# Side-chain requirements for a nanobody against SdhE

The site examined here, on the FAD assembly factor SdhE from Rhodobacterales, poses a mixed chemical problem. Its helices present leucine, isoleucine and methionine side chains alongside charged residues and exposed backbone. A binder must cover the nonpolar surface while supplying partners for any polar groups it shields from water.

Target sequence: MTDVEINTLKRLRLRSWRRGMKEMDLILGSYADAHLADLDAGTIELYEEMLTENDQELYRWVSGQAAPPPRFAPLVSEITAHMSDGLNKSRSS

Starting nanobody sequence: QVQLQESGGGLVQPGGSLRLSCAASGSTGIILLMGWYRQPPGKQREWVATILANGRPYYADSVKGRFAISRDNAKNTVYLQMNDLKPEDTAVYYCNALDGYSMSWGQGTQVTVSS

This is the structural model for those sequences.
């Protein structure tokens, strides 16, 4: 992983944890800690774009109160799955 | 639409322990976050702890090492084990939950730490 990629991940992780609403901090920050390093470059760019959205809209998408824009739907689905996947203990290698 | 019912509050001496429970009913989906806030006398409500549906817990600095949050997803129930209680922990404790439609709150349970 290049220095540019490492710095990008660090920046995005910080932005994920610094939302100003405890629930959004925990949703996005915990997702970023678990998955951000595994996303491909195109998905990282999409994730960064999604983080520029206003947190009330992000909350509504993740909580199911509104549908996200189609370009974000796969990411929002992954975030919701991350929040609920506590009973799946198998991480086969 | 989720209804939350707290229990387990009461009067306890400093250094003592209590375990709070909060049962959720009426959920139409997965409850993404469950947690606890508290409102001390004459103060604003403050965050205490939250646990994700995946079991990962988070705590306010003031309770780390003394409180432990857990959940039983089969029962849609969250627990708060409170150890080494101090007078400043006296508050009404509120359960909250996020289930994909809205954030829901319980009616609160009183915890009083006093000799």
């Amino acid at each position: 992983m290049t220095d540019v990629e490492i710095n990008t991940l660090k920046r995005l992780r910080l932005r994920s944890w610094r939302r100003g609403m405890k629930e959004m901090d925990l949703i996005l920050g915990s997702y970023a800690d678990a998955h951000l390093a595994d996303l491909d470059a195109g998905t990282i760019e999409l994730y960064e774009e999604m983080l520029t959205e206003n947190d009330q809209e992000l909350y509504r998408w993740v909580s199911g109160q509104a549908a996200p824009p189609p370009r974000f739907a796969p990411l929002v689905s992954e975030i919701t799955a991350h929040m609920s996947d506590g009973l799946n203990k198998s991480r086969s290698s | 639409q989720v209804q939350l019912q707290e229990s387990g509050g009461g009067l306890v001496q400093p250094g003592g322990s209590l375990r709070l429970s909060c049962a959720a009913s009426g959920s139409t989906g997965i409850i993404l976050l469950m947690g606890w806030y508290r409102q001390p006398p004459g103060k604003q409500r403050e965050w205490v702890a939250t646990i994700l549906a995946n079991g990962r817990p988070y705590y306010a600095d003031s309770v780390k090492g003394r409180f432990a949050i857990s959940r039983d997803n089969a029962k849609n129930t969250v627990y708060l084990q409170m150890n080494d209680l101090k007078p400043e922990d006296t508050a009404v404790y509120y359960c909250n939950a996020l289930d994909g439609y809205s954030m829901s709150w319980g009616q609160g349970t009183q915890v009083t730490v006093s000799s």

Residues are numbered sequentially along each chain, without an antibody numbering scheme. All structures and reported effects come from computational prediction, not measurement. Each design is built on, and compared with, the current lead, which is initially the starting nanobody.

## CDR1 and its neighbours around target Met83

The first design changes leucine 32 to tyrosine in CDR1, where the leucine packs against target Val62 and Met83. With this mutation, predicted binding comes out weaker than for the current lead. The tyrosine contacts Met83 and Ser84, and binder Ala53 reaches target Leu87. However, binder Leu33 leaves Met83, and binder Asn54 loses its hydrogen bond to the target His82 backbone. In this setting the ring appears to unsettle its neighbours.

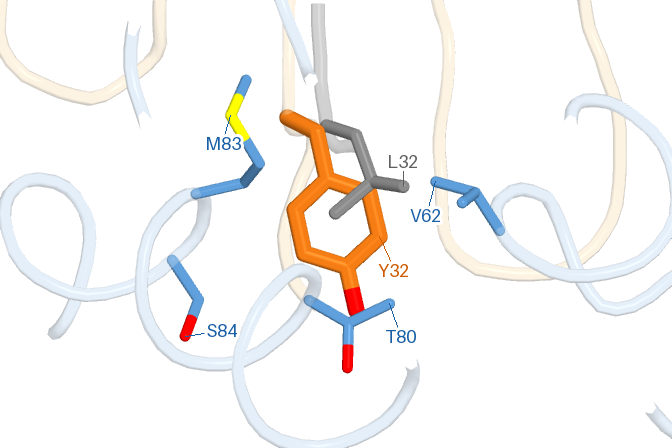
Leucine 32 to tyrosine beside target Val62, Thr80, Met83 and Ser84, with the old side chain gray, the new one orange and target residues blue. Here and below, any dashes link polar atoms that lie close in one sampled model; only those that persist from model to model count as bonds in the text.

The next design combines leucine 32 to tyrosine with glycine 100 to leucine, at a CDR3 position that only grazes target Ser63, Gly64 and Gln65. This binder is predicted to hold the target more loosely. Tyr32 again trades Val62 for Ser84, binder Ile30 gains target Leu87, and Leu100 makes little contact. The leucine evidently does not rescue the tyrosine.

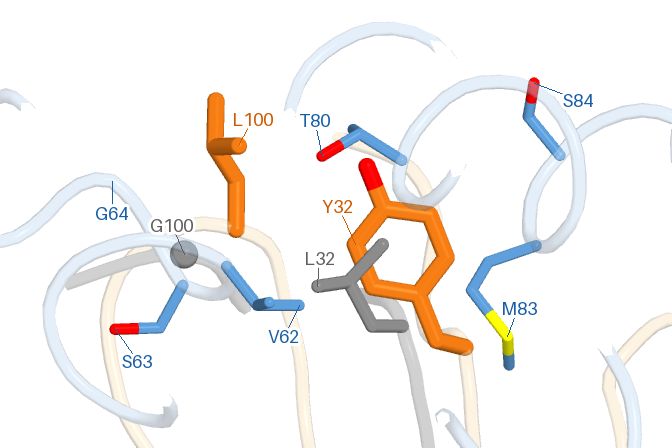
Leucine 32 to tyrosine and glycine 100 to leucine, with target Val62, Ser63, Gly64 and Met83.

Leucine 32 to tyrosine is next paired with leucine 52 to phenylalanine, at a CDR2 position that rests on target Met83. The variant is expected to bind more avidly than the current lead, and both mutations are carried forward. Tyr32 now contacts target Thr80 and Met83, while Phe52 spans Leu26 and Met83. Binder Tyr37, Trp47 and Leu98 gain packing on target Glu23, Leu26 and Ser63, respectively, although Leu33 leaves Leu26. Since the tyrosine alone is unfavorable, the phenylalanine makes the difference, probably by bridging two nonpolar patches.

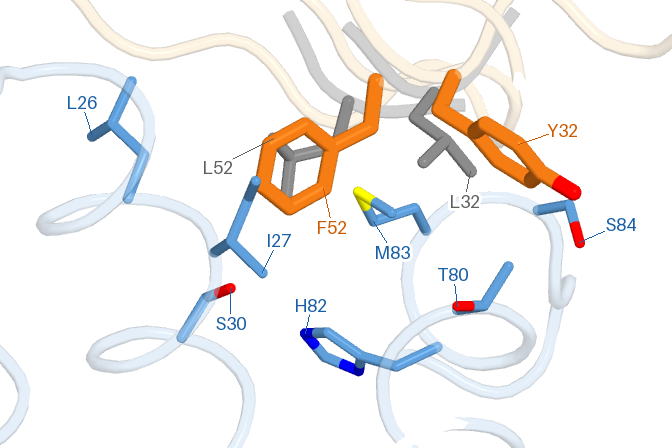
Leucine 52 to phenylalanine and leucine 32 to tyrosine, with target Leu26, Ile27, Thr80 and Met83.

## CDR2 and CDR3 across the helical face

Changing phenylalanine 52 to serine replaces the ring that lies on target Leu26 and Met83. The prediction is a large loss for binding, and no reliable arrangement of the complex emerges. A small polar side chain presumably cannot cover these hydrophobic residues.

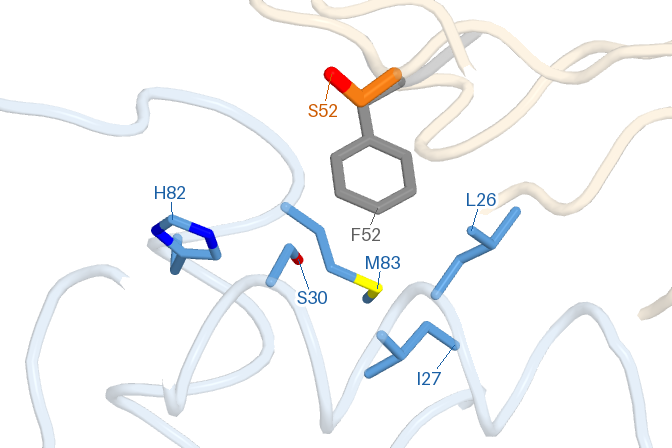
Phenylalanine 52 to serine, with target Leu26, Ile27 and Met83.

Arginine 56 to methionine alters a CDR2 residue with no persistent target contact. With methionine, computed binding comes out about equal to that of the current lead, which is retained. The new side chain also finds no stable partner, suggesting that the positive charge contributes little.

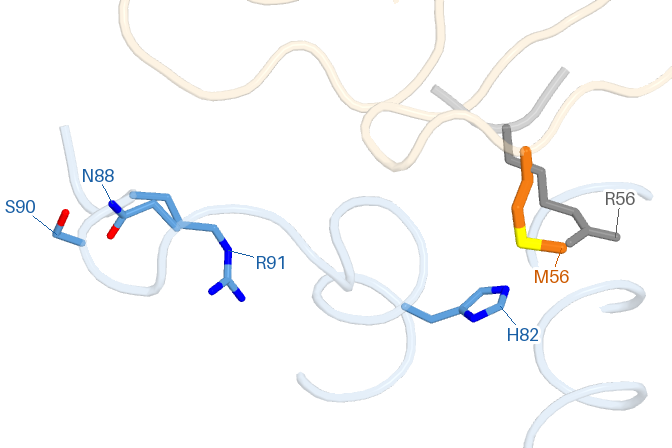
Arginine 56 to methionine, with target His82, Asn88, Ser90 and Arg91.

The same unengaged position is then changed from arginine 56 to asparagine. This binder is predicted to hold the target much as the current lead does, and the arginine stays. Asparagine likewise forms no lasting contact. Tolerance of charged, nonpolar and neutral polar residues is consistent with a position outside the working interface.

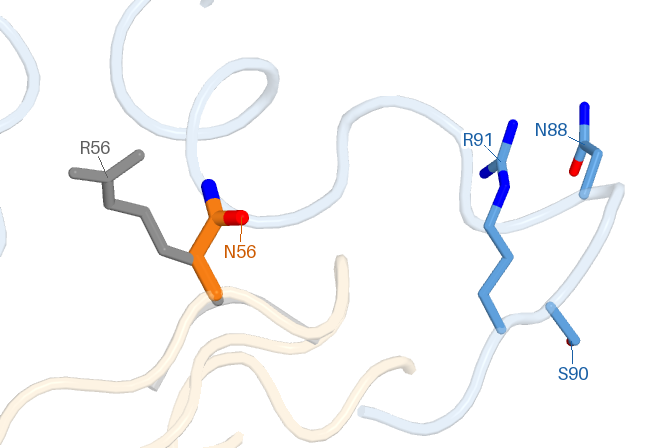
Arginine 56 to asparagine, with target Asn88, Ser90 and Arg91.

Leucine 98 to threonine shortens a CDR3 side chain that packs against target Tyr59 and Ser63. The variant is expected to bind less avidly than the current lead. Threonine keeps only Tyr59. Binder Tyr101 also loses a backbone hydrogen bond to Ser63, and binder Met103 and Tyr37 lose packing on Tyr59 and Glu23, respectively. The longer, nonpolar leucine may help seat the whole loop.

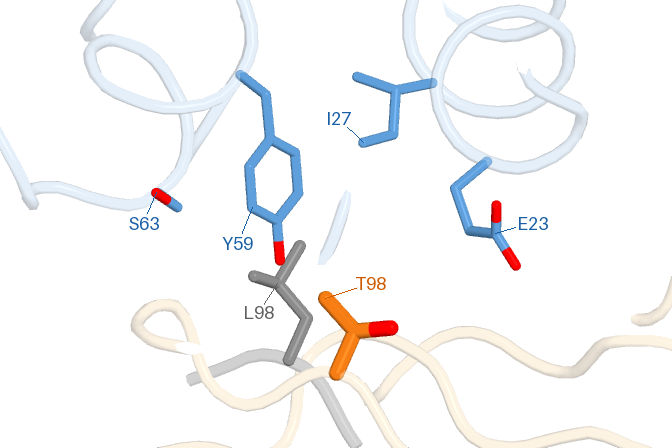
Leucine 98 to threonine, with target Glu23, Ile27, Tyr59 and Ser63.

Asparagine 54 to methionine replaces a well-connected CDR2 residue. Its side chain hydrogen-bonds to the backbone of target His82 and Asp85, its main chain bonds to that of Met83, and it packs along Met83, Ser84 and Asp85. The mutation amounts to a large predicted loss, with no dependable model of the complex. Methionine lacks the amide, which probably leaves the target backbone without its partner.

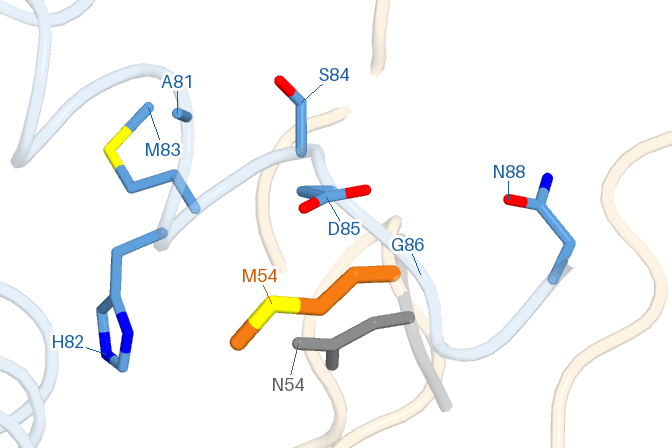
Asparagine 54 to methionine, with target His82, Met83, Ser84 and Asp85.

Threonine 50 to serine and glycine 100 to phenylalanine are introduced together. The threonine packs on target Leu26, and the glycine skims Ser63, Gly64 and Gln65. With the pair, modelled binding comes out weaker. Ser50 scarcely reaches Leu26, whereas Phe100 packs against Ser63 and Gly64. Binder Leu33 shifts from target Ile27 to Leu26 and Phe52 gains Ile27, but Tyr32 and Tyr37 lose packing on Thr80 and Glu23. Removing threonine's methyl group is a plausible cost, although the two mutations cannot be separated.

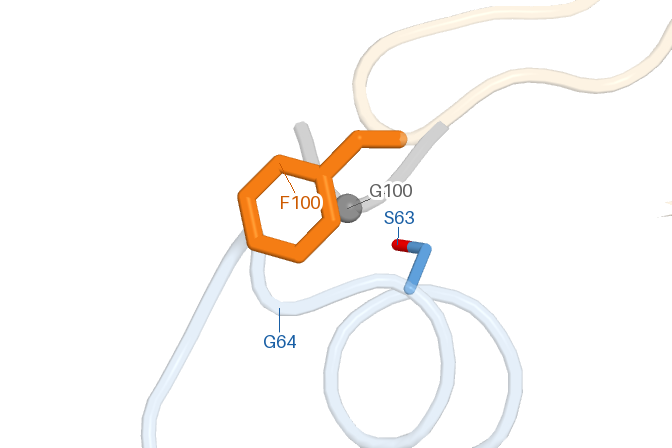
Glycine 100 to phenylalanine, with target Ser63 and Gly64.

## CDR1 and CDR2 between target Glu23 and Asp85

Leucine 33 to tyrosine enlarges a CDR1 residue lodged among target Glu23, Ile27 and Met83. This binder is predicted to hold the target far more loosely. Tyrosine keeps Glu23 and Ile27 but loses Met83. Binder Asn96 loses its hydrogen bond to Glu23, and Asn54 loses both its Met83 packing and its bond to the Asp85 backbone. The space seems too confined for the ring, with consequences on both sides.

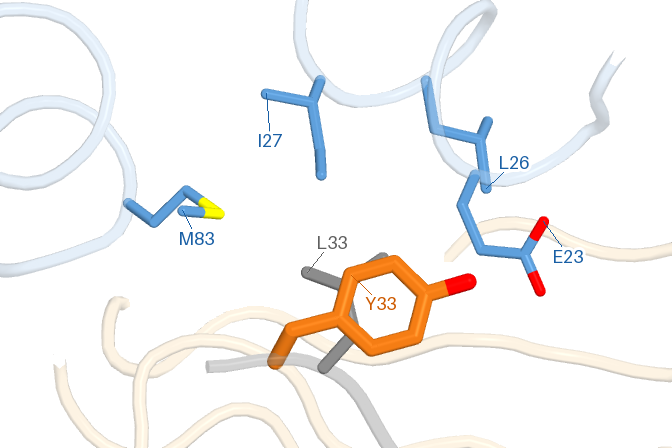
Leucine 33 to tyrosine, with target Glu23, Leu26, Ile27 and Met83.

Asparagine 54 to leucine exchanges the amide bonded to the target His82 and Asp85 backbone for a hydrocarbon of similar shape. The variant is expected to bind far less avidly than the current lead, and its placement on the target is uncertain. Because size changes little, the result points to hydrogen bonding as the requirement.

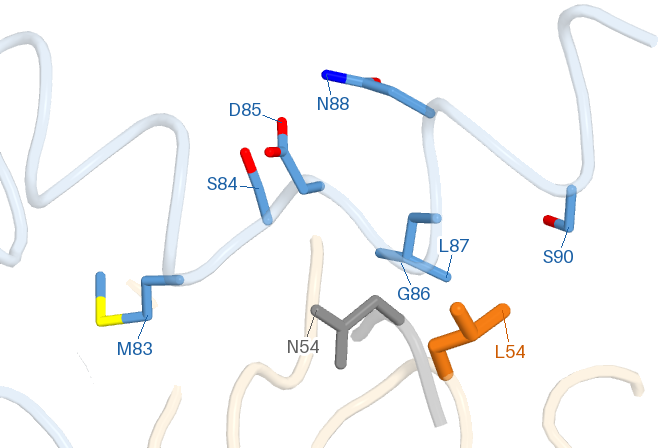
Asparagine 54 to leucine, with target Met83, Ser84, Asp85 and Leu87.

Phenylalanine 52 to tyrosine and asparagine 54 to lysine together alter the ring on target Leu26 and Met83 and the amide on the adjoining backbone. The prediction is a large loss for binding, again without a reliable complex. Lysine can donate hydrogen bonds, but its length and charge may prevent it from standing in for asparagine. The tyrosine's own effect remains unresolved.

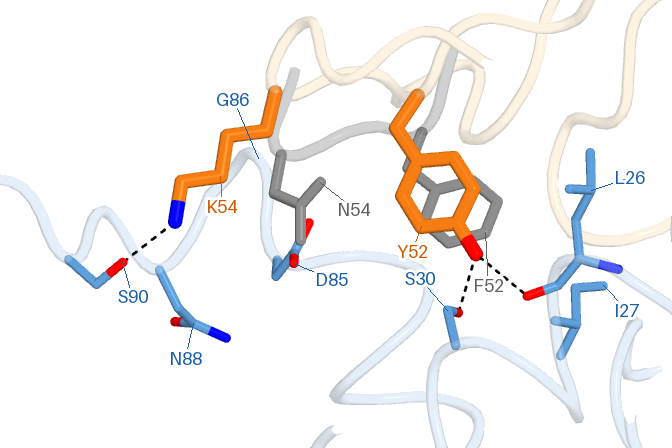
Asparagine 54 to lysine and phenylalanine 52 to tyrosine, with target Leu26, Ile27, Ser30 and Asp85.

Another design changes the same two contacts, through phenylalanine 52 to leucine and asparagine 54 to leucine. With these mutations, computed binding comes out far weaker, and no well-defined binding mode is found. Leu54 alone has a similar effect, so the missing amide is a sufficient explanation, whatever the return to Leu52 adds.

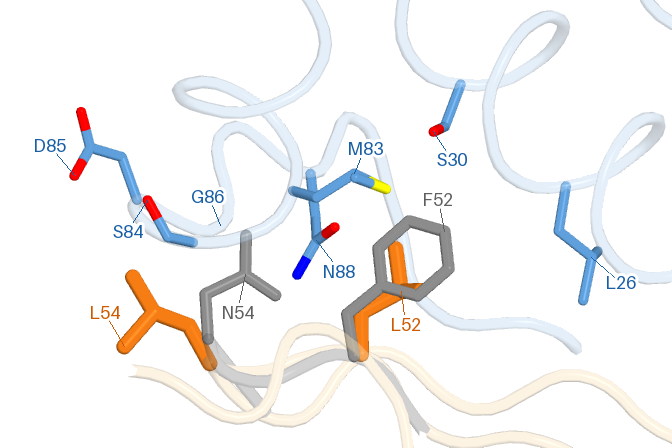
Asparagine 54 to leucine and phenylalanine 52 to leucine, with target Leu26, Met83, Ser84 and Asp85.

Tyrosine 32 to arginine replaces the ring on target Thr80 and Met83 with a long, charged side chain. This binder is predicted to hold the target about as tightly as the current lead, which keeps its tyrosine. Arginine preserves both contacts and hydrogen-bonds to the target Val62 backbone, while binder Phe52 gains Ile27. Binder Ala53, Asn54 and Tyr101 lose contacts with target Ser84, Asp85 and Ser63, respectively. These changes may offset one another, and a ring appears unnecessary here.

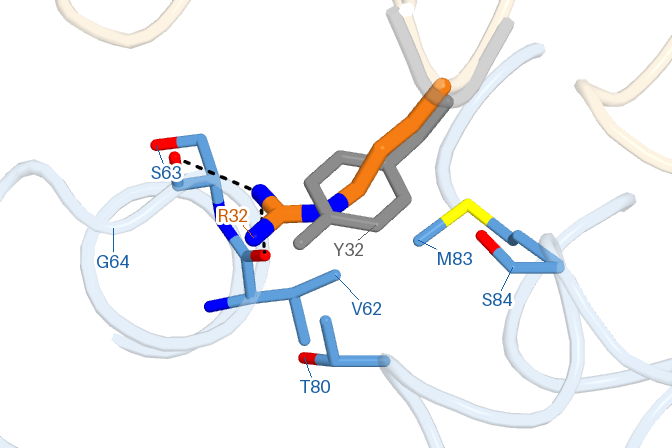
Tyrosine 32 to arginine, with target Val62, Thr80, Met83 and Ser84.

## CDR3 beside target Tyr59 and Gln65

Serine 102 to tyrosine enlarges a residue that only brushes target Tyr59, Ser63 and Gln65. The variant is expected to bind less avidly than the current lead. The ring makes no steady contact, and binder Tyr101 loses its backbone hydrogen bond to Ser63. Binder Tyr37 and Asn54 also lose packing on target Glu23 and Asp85. The added bulk may disturb the loop without offering anything in return.

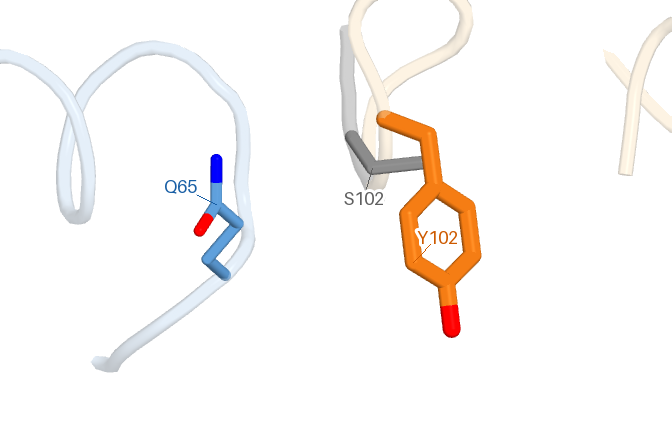
Serine 102 to tyrosine, with target Gln65.

Serine 102 to glycine removes the same lightly engaged side chain. The prediction is a gain for binding, and this design becomes the current lead. Glycine stays marginally in contact with target Tyr59 and Gln65. Binder Phe52 gains target Ile27, but Met103 loses packing on Tyr59, and the Tyr101 bond to Ser63 disappears here too. The contacts do not explain the gain well; glycine may allow a more comfortable loop conformation.

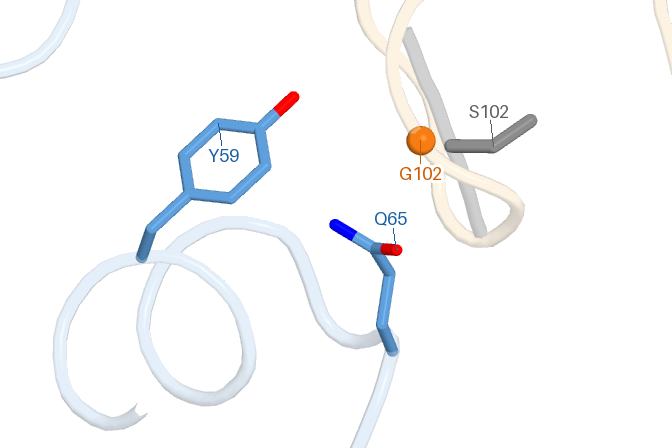
Serine 102 to glycine, with target Tyr59 and Gln65.

## The CDR2 rings over target Leu26

Tyrosine 58 to phenylalanine removes the hydroxyl from a ring that packs on target Leu26. With phenylalanine, predicted binding comes out stronger, and the mutation is carried forward. The ring now contacts both Leu26 and Ser30, and binder Tyr32 gains target Ser63. The hydroxyl has no evident bonding partner on the target, so its removal may let the ring settle closer at a lower cost in displaced water.

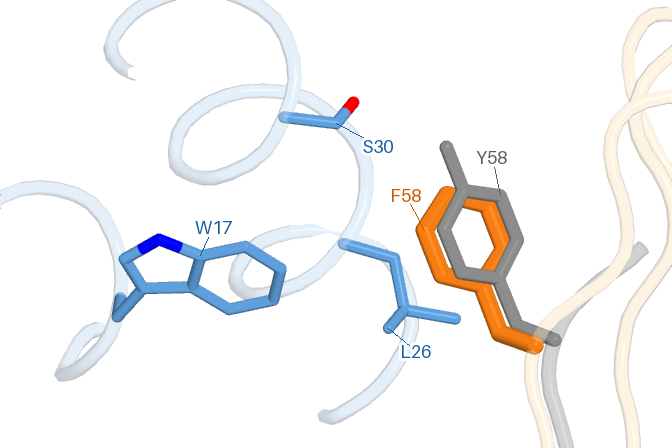
Tyrosine 58 to phenylalanine, with target Trp17, Leu26 and Ser30.

Phenylalanine 58 to serine then removes the ring lying against target Leu26 and Ser30. This binder is predicted to hold the target far more loosely. Serine hardly reaches Leu26, binder Tyr32 leaves target Ser63, and binder Met103 loses a backbone hydrogen bond to target Tyr59. The nonpolar bulk at position 58 thus appears to support the wider interface.

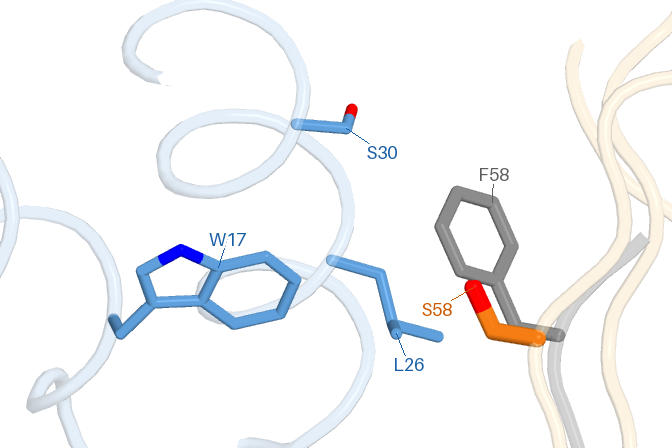
Phenylalanine 58 to serine, with target Trp17, Leu26 and Ser30.

Phenylalanine 52 to serine is examined again, now that the ring spans target Leu26, Ile27 and Met83. The variant is expected to bind far less avidly than the current lead. Serine retains only a glancing contact with Met83, and binder Asn54 loses its packing on that residue. The mutations at positions 58 and 102 evidently cannot compensate for uncovering this hydrophobic patch.

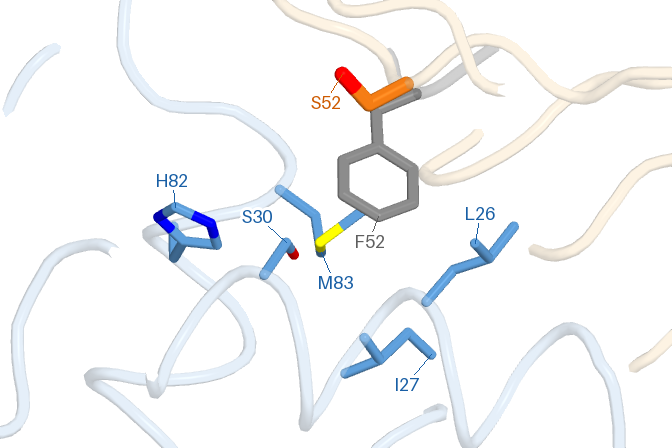
Phenylalanine 52 to serine, with target Leu26, Ile27, Ser30 and Met83.

## What the predictions favor at this site

The best design carries leucine 32 to tyrosine, leucine 52 to phenylalanine, tyrosine 58 to phenylalanine and serine 102 to glycine. Its interface is modelled with confidence, and its predicted binding is far stronger than that of the starting nanobody.

Final sequence: QVQLQESGGGLVQPGGSLRLSCAASGSTGIIYLMGWYRQPPGKQREWVATIFANGRPFYADSVKGRFAISRDNAKNTVYLQMNDLKPEDTAVYYCNALDGYGMSWGQGTQVTVSS

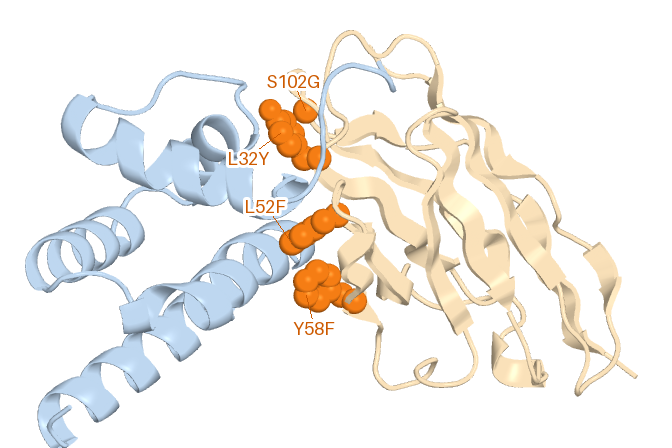
The whole final complex, with the target pale blue, the binder pale orange and side chains that differ from the start as orange spheres.

The predictions favor close nonpolar coverage of target Leu26, Ile27 and Met83. Phenylalanine at binder positions 52 and 58 supplies much of it, supported by Leu33, Thr50 and framework Trp47. Binder Leu98 provides a second packing site on target Tyr59 and Ser63.

The polar groups need specific partners. Binder Asn54 bonds to the target backbone at His82 and Met83, and every design replacing it is predicted to be far weaker. Binder Tyr37 and Asn96 hydrogen-bond to target Glu23, although neither is tested by mutation.

Elsewhere, the models accept tyrosine or arginine at binder position 32 alongside Phe52, show little preference at 56, and favor glycine at 102. They offer no support for enlarging Gly100, which is varied only in combination. The changes they argue against are serine at 52 or 58, tyrosine at 33 or 102, threonine at 98, and loss of the amide at 54.